# A nanobody against a Fis family transcriptional regulator

The target was a Fis family transcriptional regulator from Chloroflexineae, or possibly one domain of it: MPVTLAEVQQLAEQLTPAEQAQLIAHLARRLAETTLIEFPPIPGYSTEDVRSLAREALAVKLYAQGSVSAGWAAQTLGISRRAFLDLLGAYRVPEFDDQIDVAAEARHE

The starting nanobody, numbered sequentially and not by an antibody scheme, was: QVQLVESGGGLVQVGGSLRLSCVVSGSVHSMSLMGWYRQAPGKRREMVADILLGGNANYAGSVKGRFTISRDNAKKTSYLQMNNVKPEDTGVYYCRLIFGDIYWGQGTQVTVSS

Structure prediction before any mutation:
């Protein structure tokens, strides 16, 4: 079950002020490690769908132009490498040889 | 847990129509690629159609112009409209979903009779 904002707010109100400050600092740090983009609501798509579509399209685009590996893209999207390769097929993006060295990534290169 | 349940299979006459549905249940939101595959007796499973979250669809050449895939994201459902069916369309049809990983349904039998 996904957690709602209302549920988190109720739990956060039960924390001490010091704990609330620590939570704020933690969340601020996590947000500083992400790229945020603004996008208007799109009729027919939920907010979650827009976010997922944007992440998917960007990862595929970066892979297609050679900027990232298939492994990086899959990890970033939170899907398996096999799922990412199938997704490329649906976007009609050819696979590149950069996906051939999964073992090299595991070897610490 | 994520489960895919196909329905709508059965017996259909050559030239007829059939609509398959695949309902996704579980803690699922913002599904990625949805698709339909089929397996005829003695053959390997093959892609029939798939559809991206943004709505672009792809079809195998053997079904293009006869089958239409669609999806309803609010209902977590994909549909395969099969028109002008042929004996070669006989097989078990599997629903497929990419959401974190690849998920498959249990399959629904489609039998095209002459």

All structures and outcomes below were predicted by computation, not measured, and real binding may differ.

## CDR3 and the target helix around D86

The first step, I102→T in the binder, ranked lower than the starting design. The isoleucine had rested against target R82 and A83, and with threonine the nanobody could not be placed reliably. Threonine is also branched but is shorter and polar, so the loss of nonpolar surface was a plausible cause. I102 was kept.

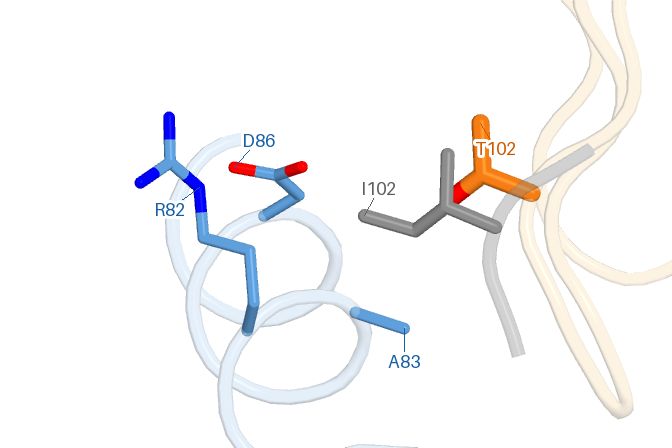
Binder I102→T beside target R82, A83 and D86, with the old side chain in gray, the new one in orange and target residues in blue. Only one of the repeated predictions is pictured each time, with dashes for its possible hydrogen bonds; the discussion ignores those that don't recur across predictions.

The substitution R96→K raised predicted affinity and gave the best design so far. Arginine had both lain against target D86 and formed a salt bridge with it, whereas lysine kept only the salt bridge. New packing appeared elsewhere: binder I98 met target L87, binder I102 met target D86, and binder S30 met target E48. The slimmer cation may have let its neighbours settle closer while preserving the charge pair.

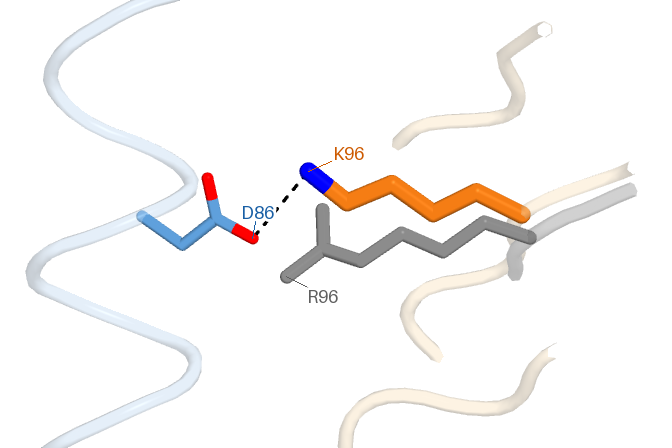
Binder R96→K beside target D86.

## CDR1, CDR2 and the target helix around D49

With S30→K + L33→Y + G54→L, the nanobody was expected to be a much weaker binder than the K96 design. Binder S30 had hydrogen-bonded to target D49, S52 and the backbone of E48. Binder L33 had touched target A90, and the backbone of binder G54 had bonded to target Y45. The variant had no dependable pose. All three side chains grew, which suggested crowding, but none could be blamed individually.

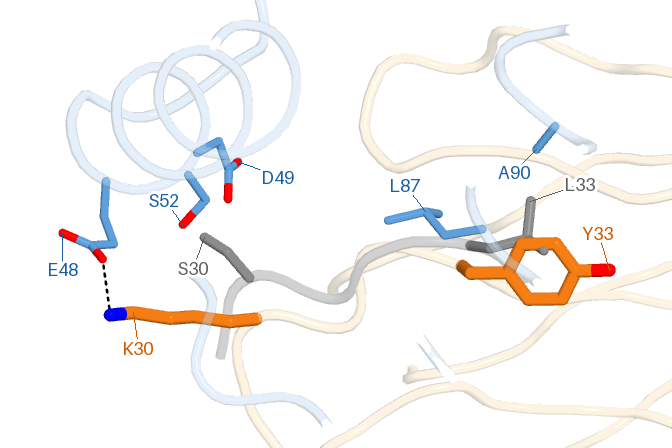
Binder S30→K and L33→Y among target E48, D49, S52, L87 and A90.

The step S30→V + L53→W + I98→D ranked far lower than the best design so far, and its placement was uncertain. Valine removed the hydrogen-bonding hydroxyl of binder S30. Tryptophan enlarged binder L53, which had fitted against target D49, S52 and the target's own L53. Aspartate put a negative charge where binder I98 had covered target A83, L87 and the acidic D86. Any of these could have been costly.

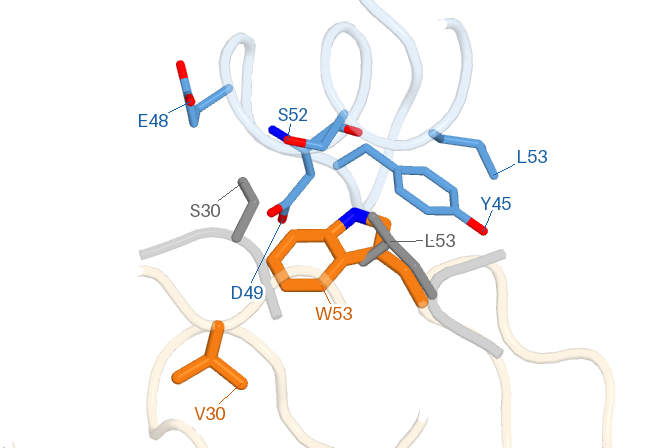
Binder L53→W and S30→V, overlaid on the earlier pose, with target Y45, E48, D49, S52 and L53.

For L33→I + K96→R + I102→A, predicted affinity was much lower, and no convincing complex emerged. This step undid the favorable lysine, altered the branching of the side chain on target A90, and cut back the one spanning target R82, A83 and D86. The result agreed with the earlier single substitutions at binder positions 96 and 102, although it left the effect of L33→I unknown.

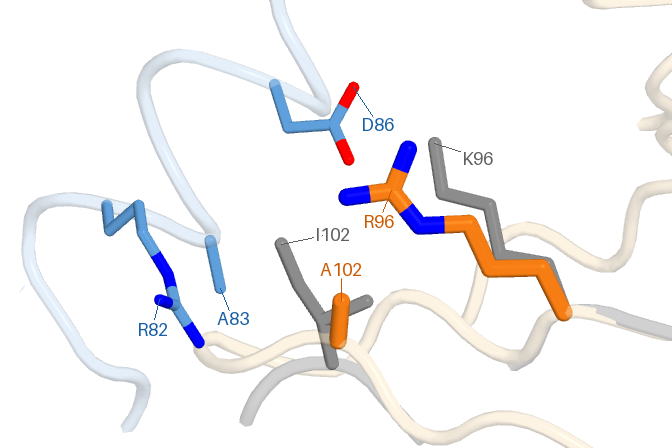
Binder I102→A and K96→R, overlaid on the earlier pose, with target R82, A83 and D86.

The combination L53→Y + G55→S + G100→Q ranked far lower and left the binding geometry unresolved. Besides making binder position 53 aromatic, it replaced two binder glycines: G55 had only grazed target Y45, while G100 had made a backbone-to-backbone hydrogen bond with target S80. Either the larger ring or reduced loop flexibility might have been responsible.

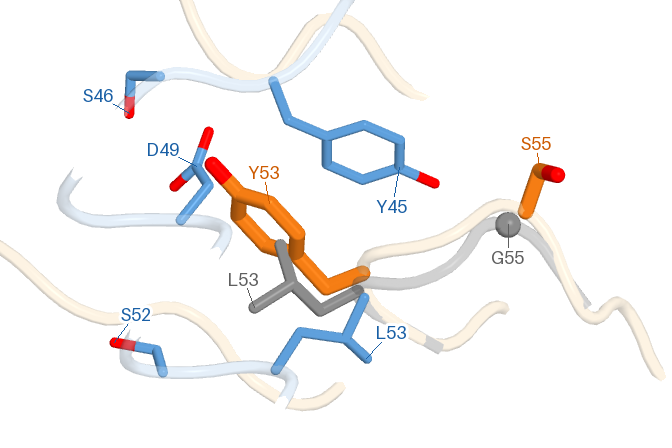
Binder L53→Y and G55→S, overlaid on the earlier pose, with target Y45, S46, D49, S52 and L53.

Made alone, L53→W was expected to give a much weaker binder. Leucine's fit against target D49, S52 and L53 gave way to a complex that could not be modelled with confidence. The indole ring was probably too bulky for this helix face, and it could by itself have accounted for the earlier result with S30→V + L53→W + I98→D.

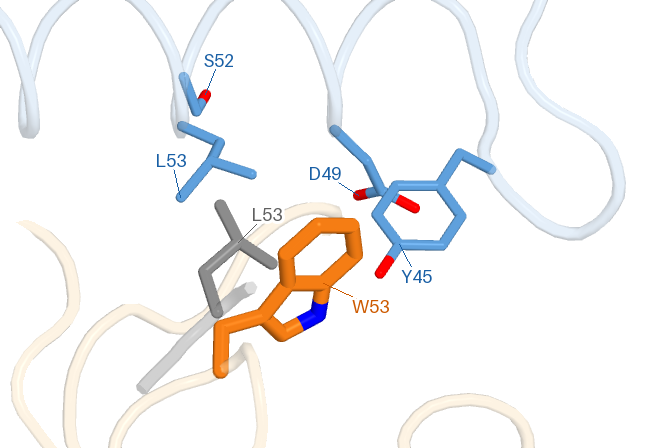
Binder L53→W beside target Y45, D49, S52 and L53.

With L53→A, predicted affinity fell sharply, again without a trustworthy pose. A methyl group presumably could not cover the stretch of target helix that leucine had reached. Taken with tryptophan, this suggested a site that needed filling but had little room to spare. The design carrying only R96→K remained the best so far.

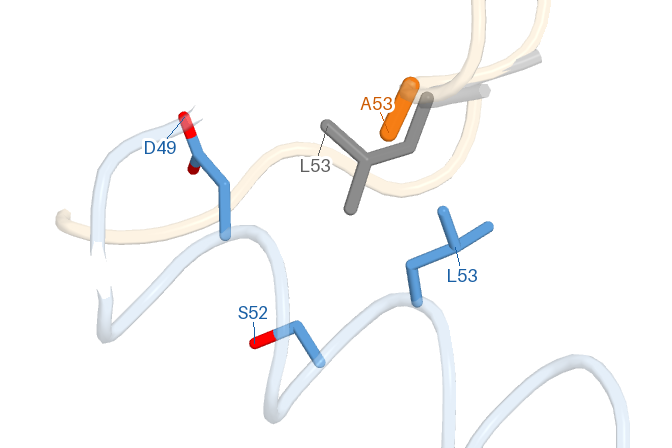
Binder L53→A, overlaid on the earlier pose, with target D49, S52 and L53.

## The target loop at S80 and the patch around A90

The step G54→P + N58→T + G100→T ranked lower. Proline, which has no backbone NH, lost the hydrogen bond to target Y45 and leaned on target L53 instead. Binder N58 had bonded to target R92 and the backbone of A90, whereas the shorter threonine scarcely reached A90. Binder T100 preserved the backbone bond to target S80. Elsewhere, binder S30 lost its bonds to target E48 and D49, and binder L33 left target A90. The contacts pointed toward the two CDR2 substitutions without separating them.

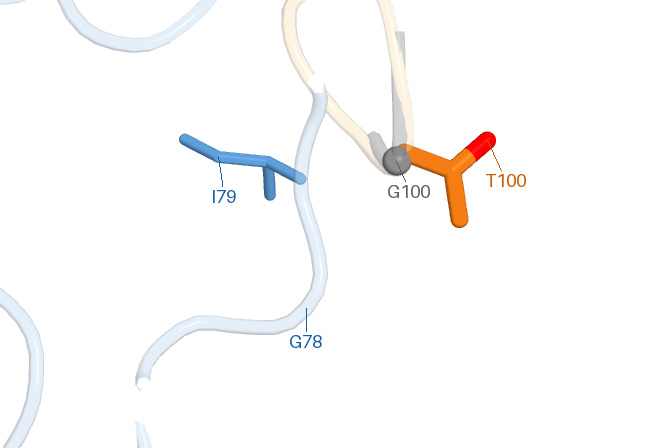
Binder G100→T beside target G78 and I79.

The single substitution G100→R was expected to make a stronger binder, and it joined K96 in the best design so far. Arginine made the same backbone bond to target S80 as glycine and threonine had, so the contacts did not explain the gain. Glycine was evidently not required for that bond, which is chemically reasonable for a link between main chains.

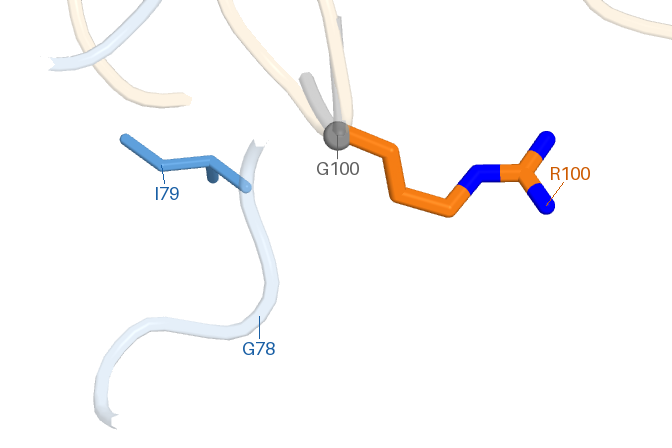
Binder G100→R beside target G78 and I79.

On this new background, L52→F gave much lower predicted affinity. Binder L52 had nestled against target A90 and Y91, but the phenylalanine variant found no reliable placement. Both residues are hydrophobic, so shape was the likelier problem: a broad, rigid ring may not have fitted where the branched leucine did.

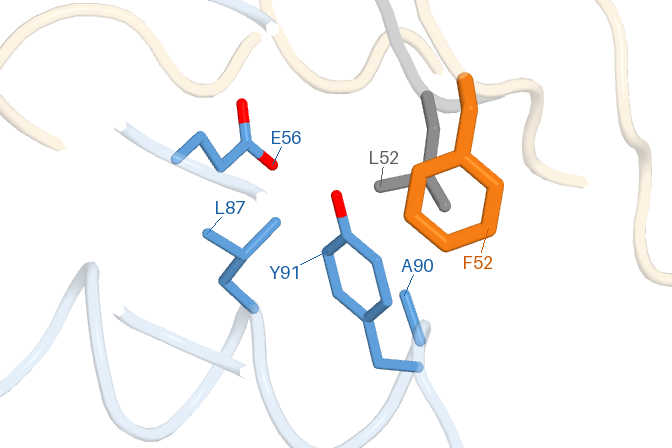
Binder L52→F among target E56, L87, A90 and Y91.

## The surface spanning target Y45, E56 and L87

The step H29→T + S32→K + A57→E ranked higher, and all three substitutions were carried forward. Binder S32 had made a hydrogen bond to target E56. Lysine formed a salt bridge with that glutamate, bonded to target S52, and laid its long chain against target E56, I79 and L87. Binder position 29 only brushed target E48 before and after, and position 57 had no lasting contact in either form. Binder L33 also gained target L87, while binder I98 lost target A83. Lysine made the most visible difference, but this step could not assign it the credit.

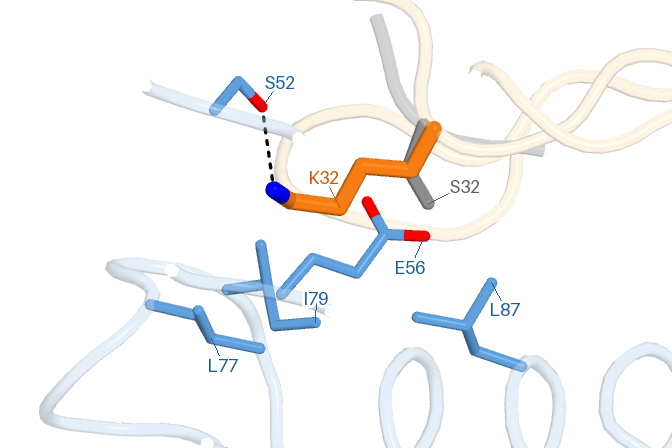
Binder S32→K among target S52, E56, L77, I79 and L87.

With G54→W, the nanobody was expected to be a far weaker binder than the best design so far. The backbone bond to target Y45 survived, and the ring added packing against target L53, but binder S30 lost its hydrogen bonds to target D49 and the E48 backbone. The proline-containing variant had shown the same exchange. Bulk at position 54 may have shifted the nanobody enough to loosen CDR1.

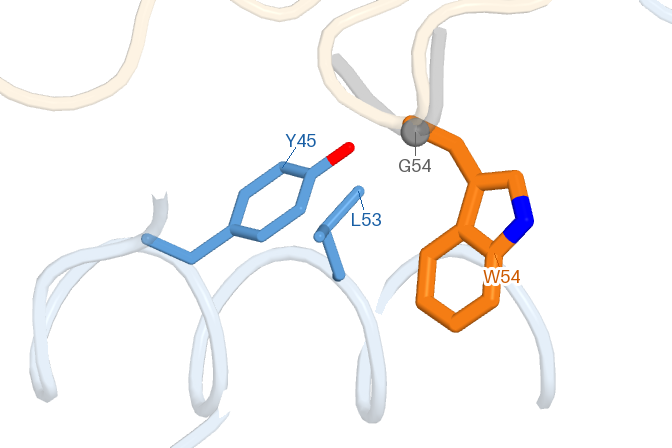
Binder G54→W beside target Y45 and L53.

The substitution L52→R lowered predicted affinity. Arginine still lay against target A90 and Y91, but binder L33 lost contact with target L87, and binder N58 lost its hydrogen bond to target R92. A flexible chain was perhaps easier to accommodate than phenylalanine's ring, yet its length, or its charge near target R92, may have disturbed the neighbours. Leucine stayed.

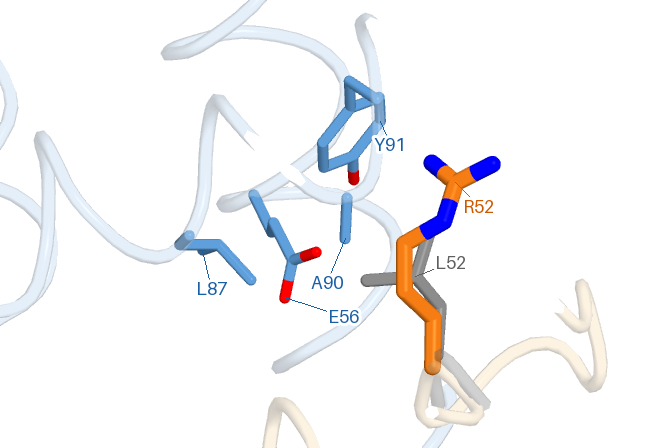
Binder L52→R among target E56, L87, A90 and Y91.

The reversion K32→S ranked about the same, and the best design so far kept its lysine. Serine gave up the salt bridge and the contacts with target S52 and I79, but it hydrogen-bonded to target E56 and touched target L87. Binder S30 picked up a bond to target S52, possibly in compensation. Lysine's richer contacts therefore brought no clear advantage. The earlier gain may have involved H29→T or A57→E, although their contacts offered no reason for it.

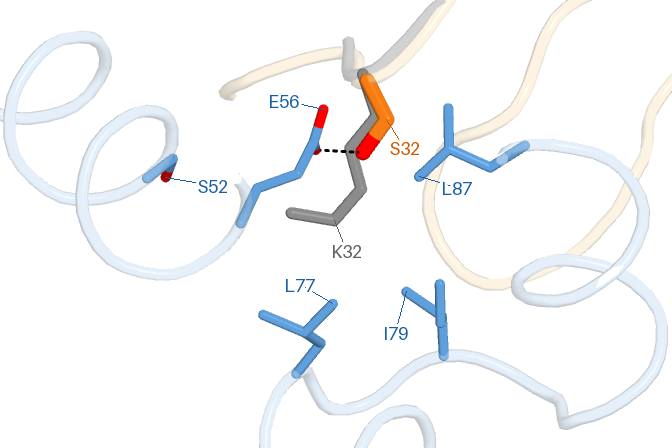
Binder K32→S among target S52, E56, L77, I79 and L87.

## Aliphatic packing on the two target helices

For T29→D + L53→M + I102→V, predicted affinity was lower. Binder D29 lost even the glancing contact with target E48, a like charge. Methionine held target S52 and L53 but not D49, and valine held target A83 and D86 but not R82. Binder S30 also lost its bonds to target E48 and D49, as did binder K32 its bond to target S52. Several small losses may have added up, and none of the substitutions was kept.

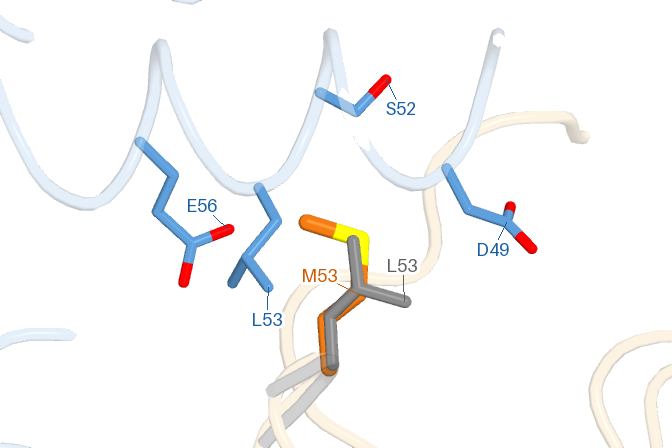
Binder L53→M beside target D49, S52, L53 and E56.

The step L53→I + F99→R + R100→T ranked lower than the best design so far. Isoleucine touched target D49 and L53 but no longer S52. Binder position 99 remained at the fringe of target I79, and binder T100 kept the backbone bond to target S80. Binder S30 traded its bonds to target E48 and D49 for one to S52. Altered branching at position 53 and removal of the favorable R100 were both plausible causes.

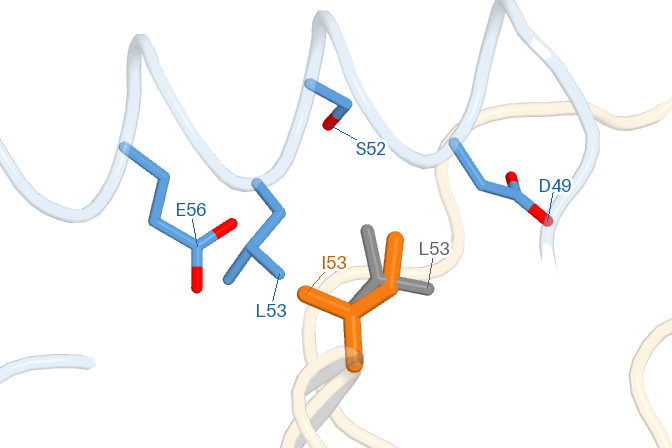
Binder L53→I beside target D49, S52, L53 and E56.

## The interface as a whole

The best design overall carried H29→T + S32→K + A57→E + R96→K + G100→R. It ranked far higher than the start, and its interface was predicted with moderate confidence.

Its sequence was: QVQLVESGGGLVQVGGSLRLSCVVSGSVTSMKLMGWYRQAPGKRREMVADILLGGNENYAGSVKGRFTISRDNAKKTSYLQMNNVKPEDTGVYYCKLIFRDIYWGQGTQVTVSS

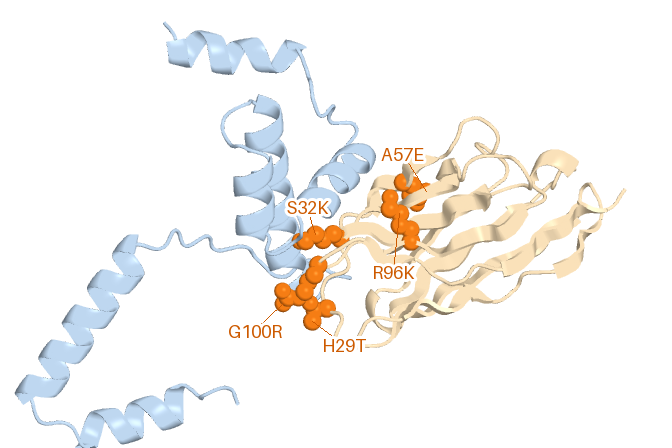
The whole final complex, with the target in pale blue, the binder in pale orange and side chains that differ from the start as orange spheres.

The predictions favored medium-sized aliphatic side chains on the target's helices. The clearest cases were binder L53 against target D49, S52 and L53, binder L52 against target A90 and Y91, and binder I102 against target R82, A83 and D86. Binder L33 and I98 added packing around target L87, though neither was varied alone.

Among polar residues, the predictions preferred lysine to arginine at binder position 96, opposite target D86, and arginine to glycine at position 100, whose backbone bonded to target S80. Either lysine or serine served at position 32, facing target E56. The favored design also kept binder S30 bonded to target E48 and D49, binder G54 to target Y45, and binder N58 to target A90 and R92. Binder D101, never varied, bonded to target S80 and formed a salt bridge with target R82.

The changes to avoid, by these predictions, were phenylalanine or arginine at binder position 52, tryptophan or alanine at 53, bulk at 54, and threonine at 102. Every variant seen to lose the S30 bonds to target E48 and D49 also ranked lower, so keeping that anchor appeared to matter more than adding new contact nearby.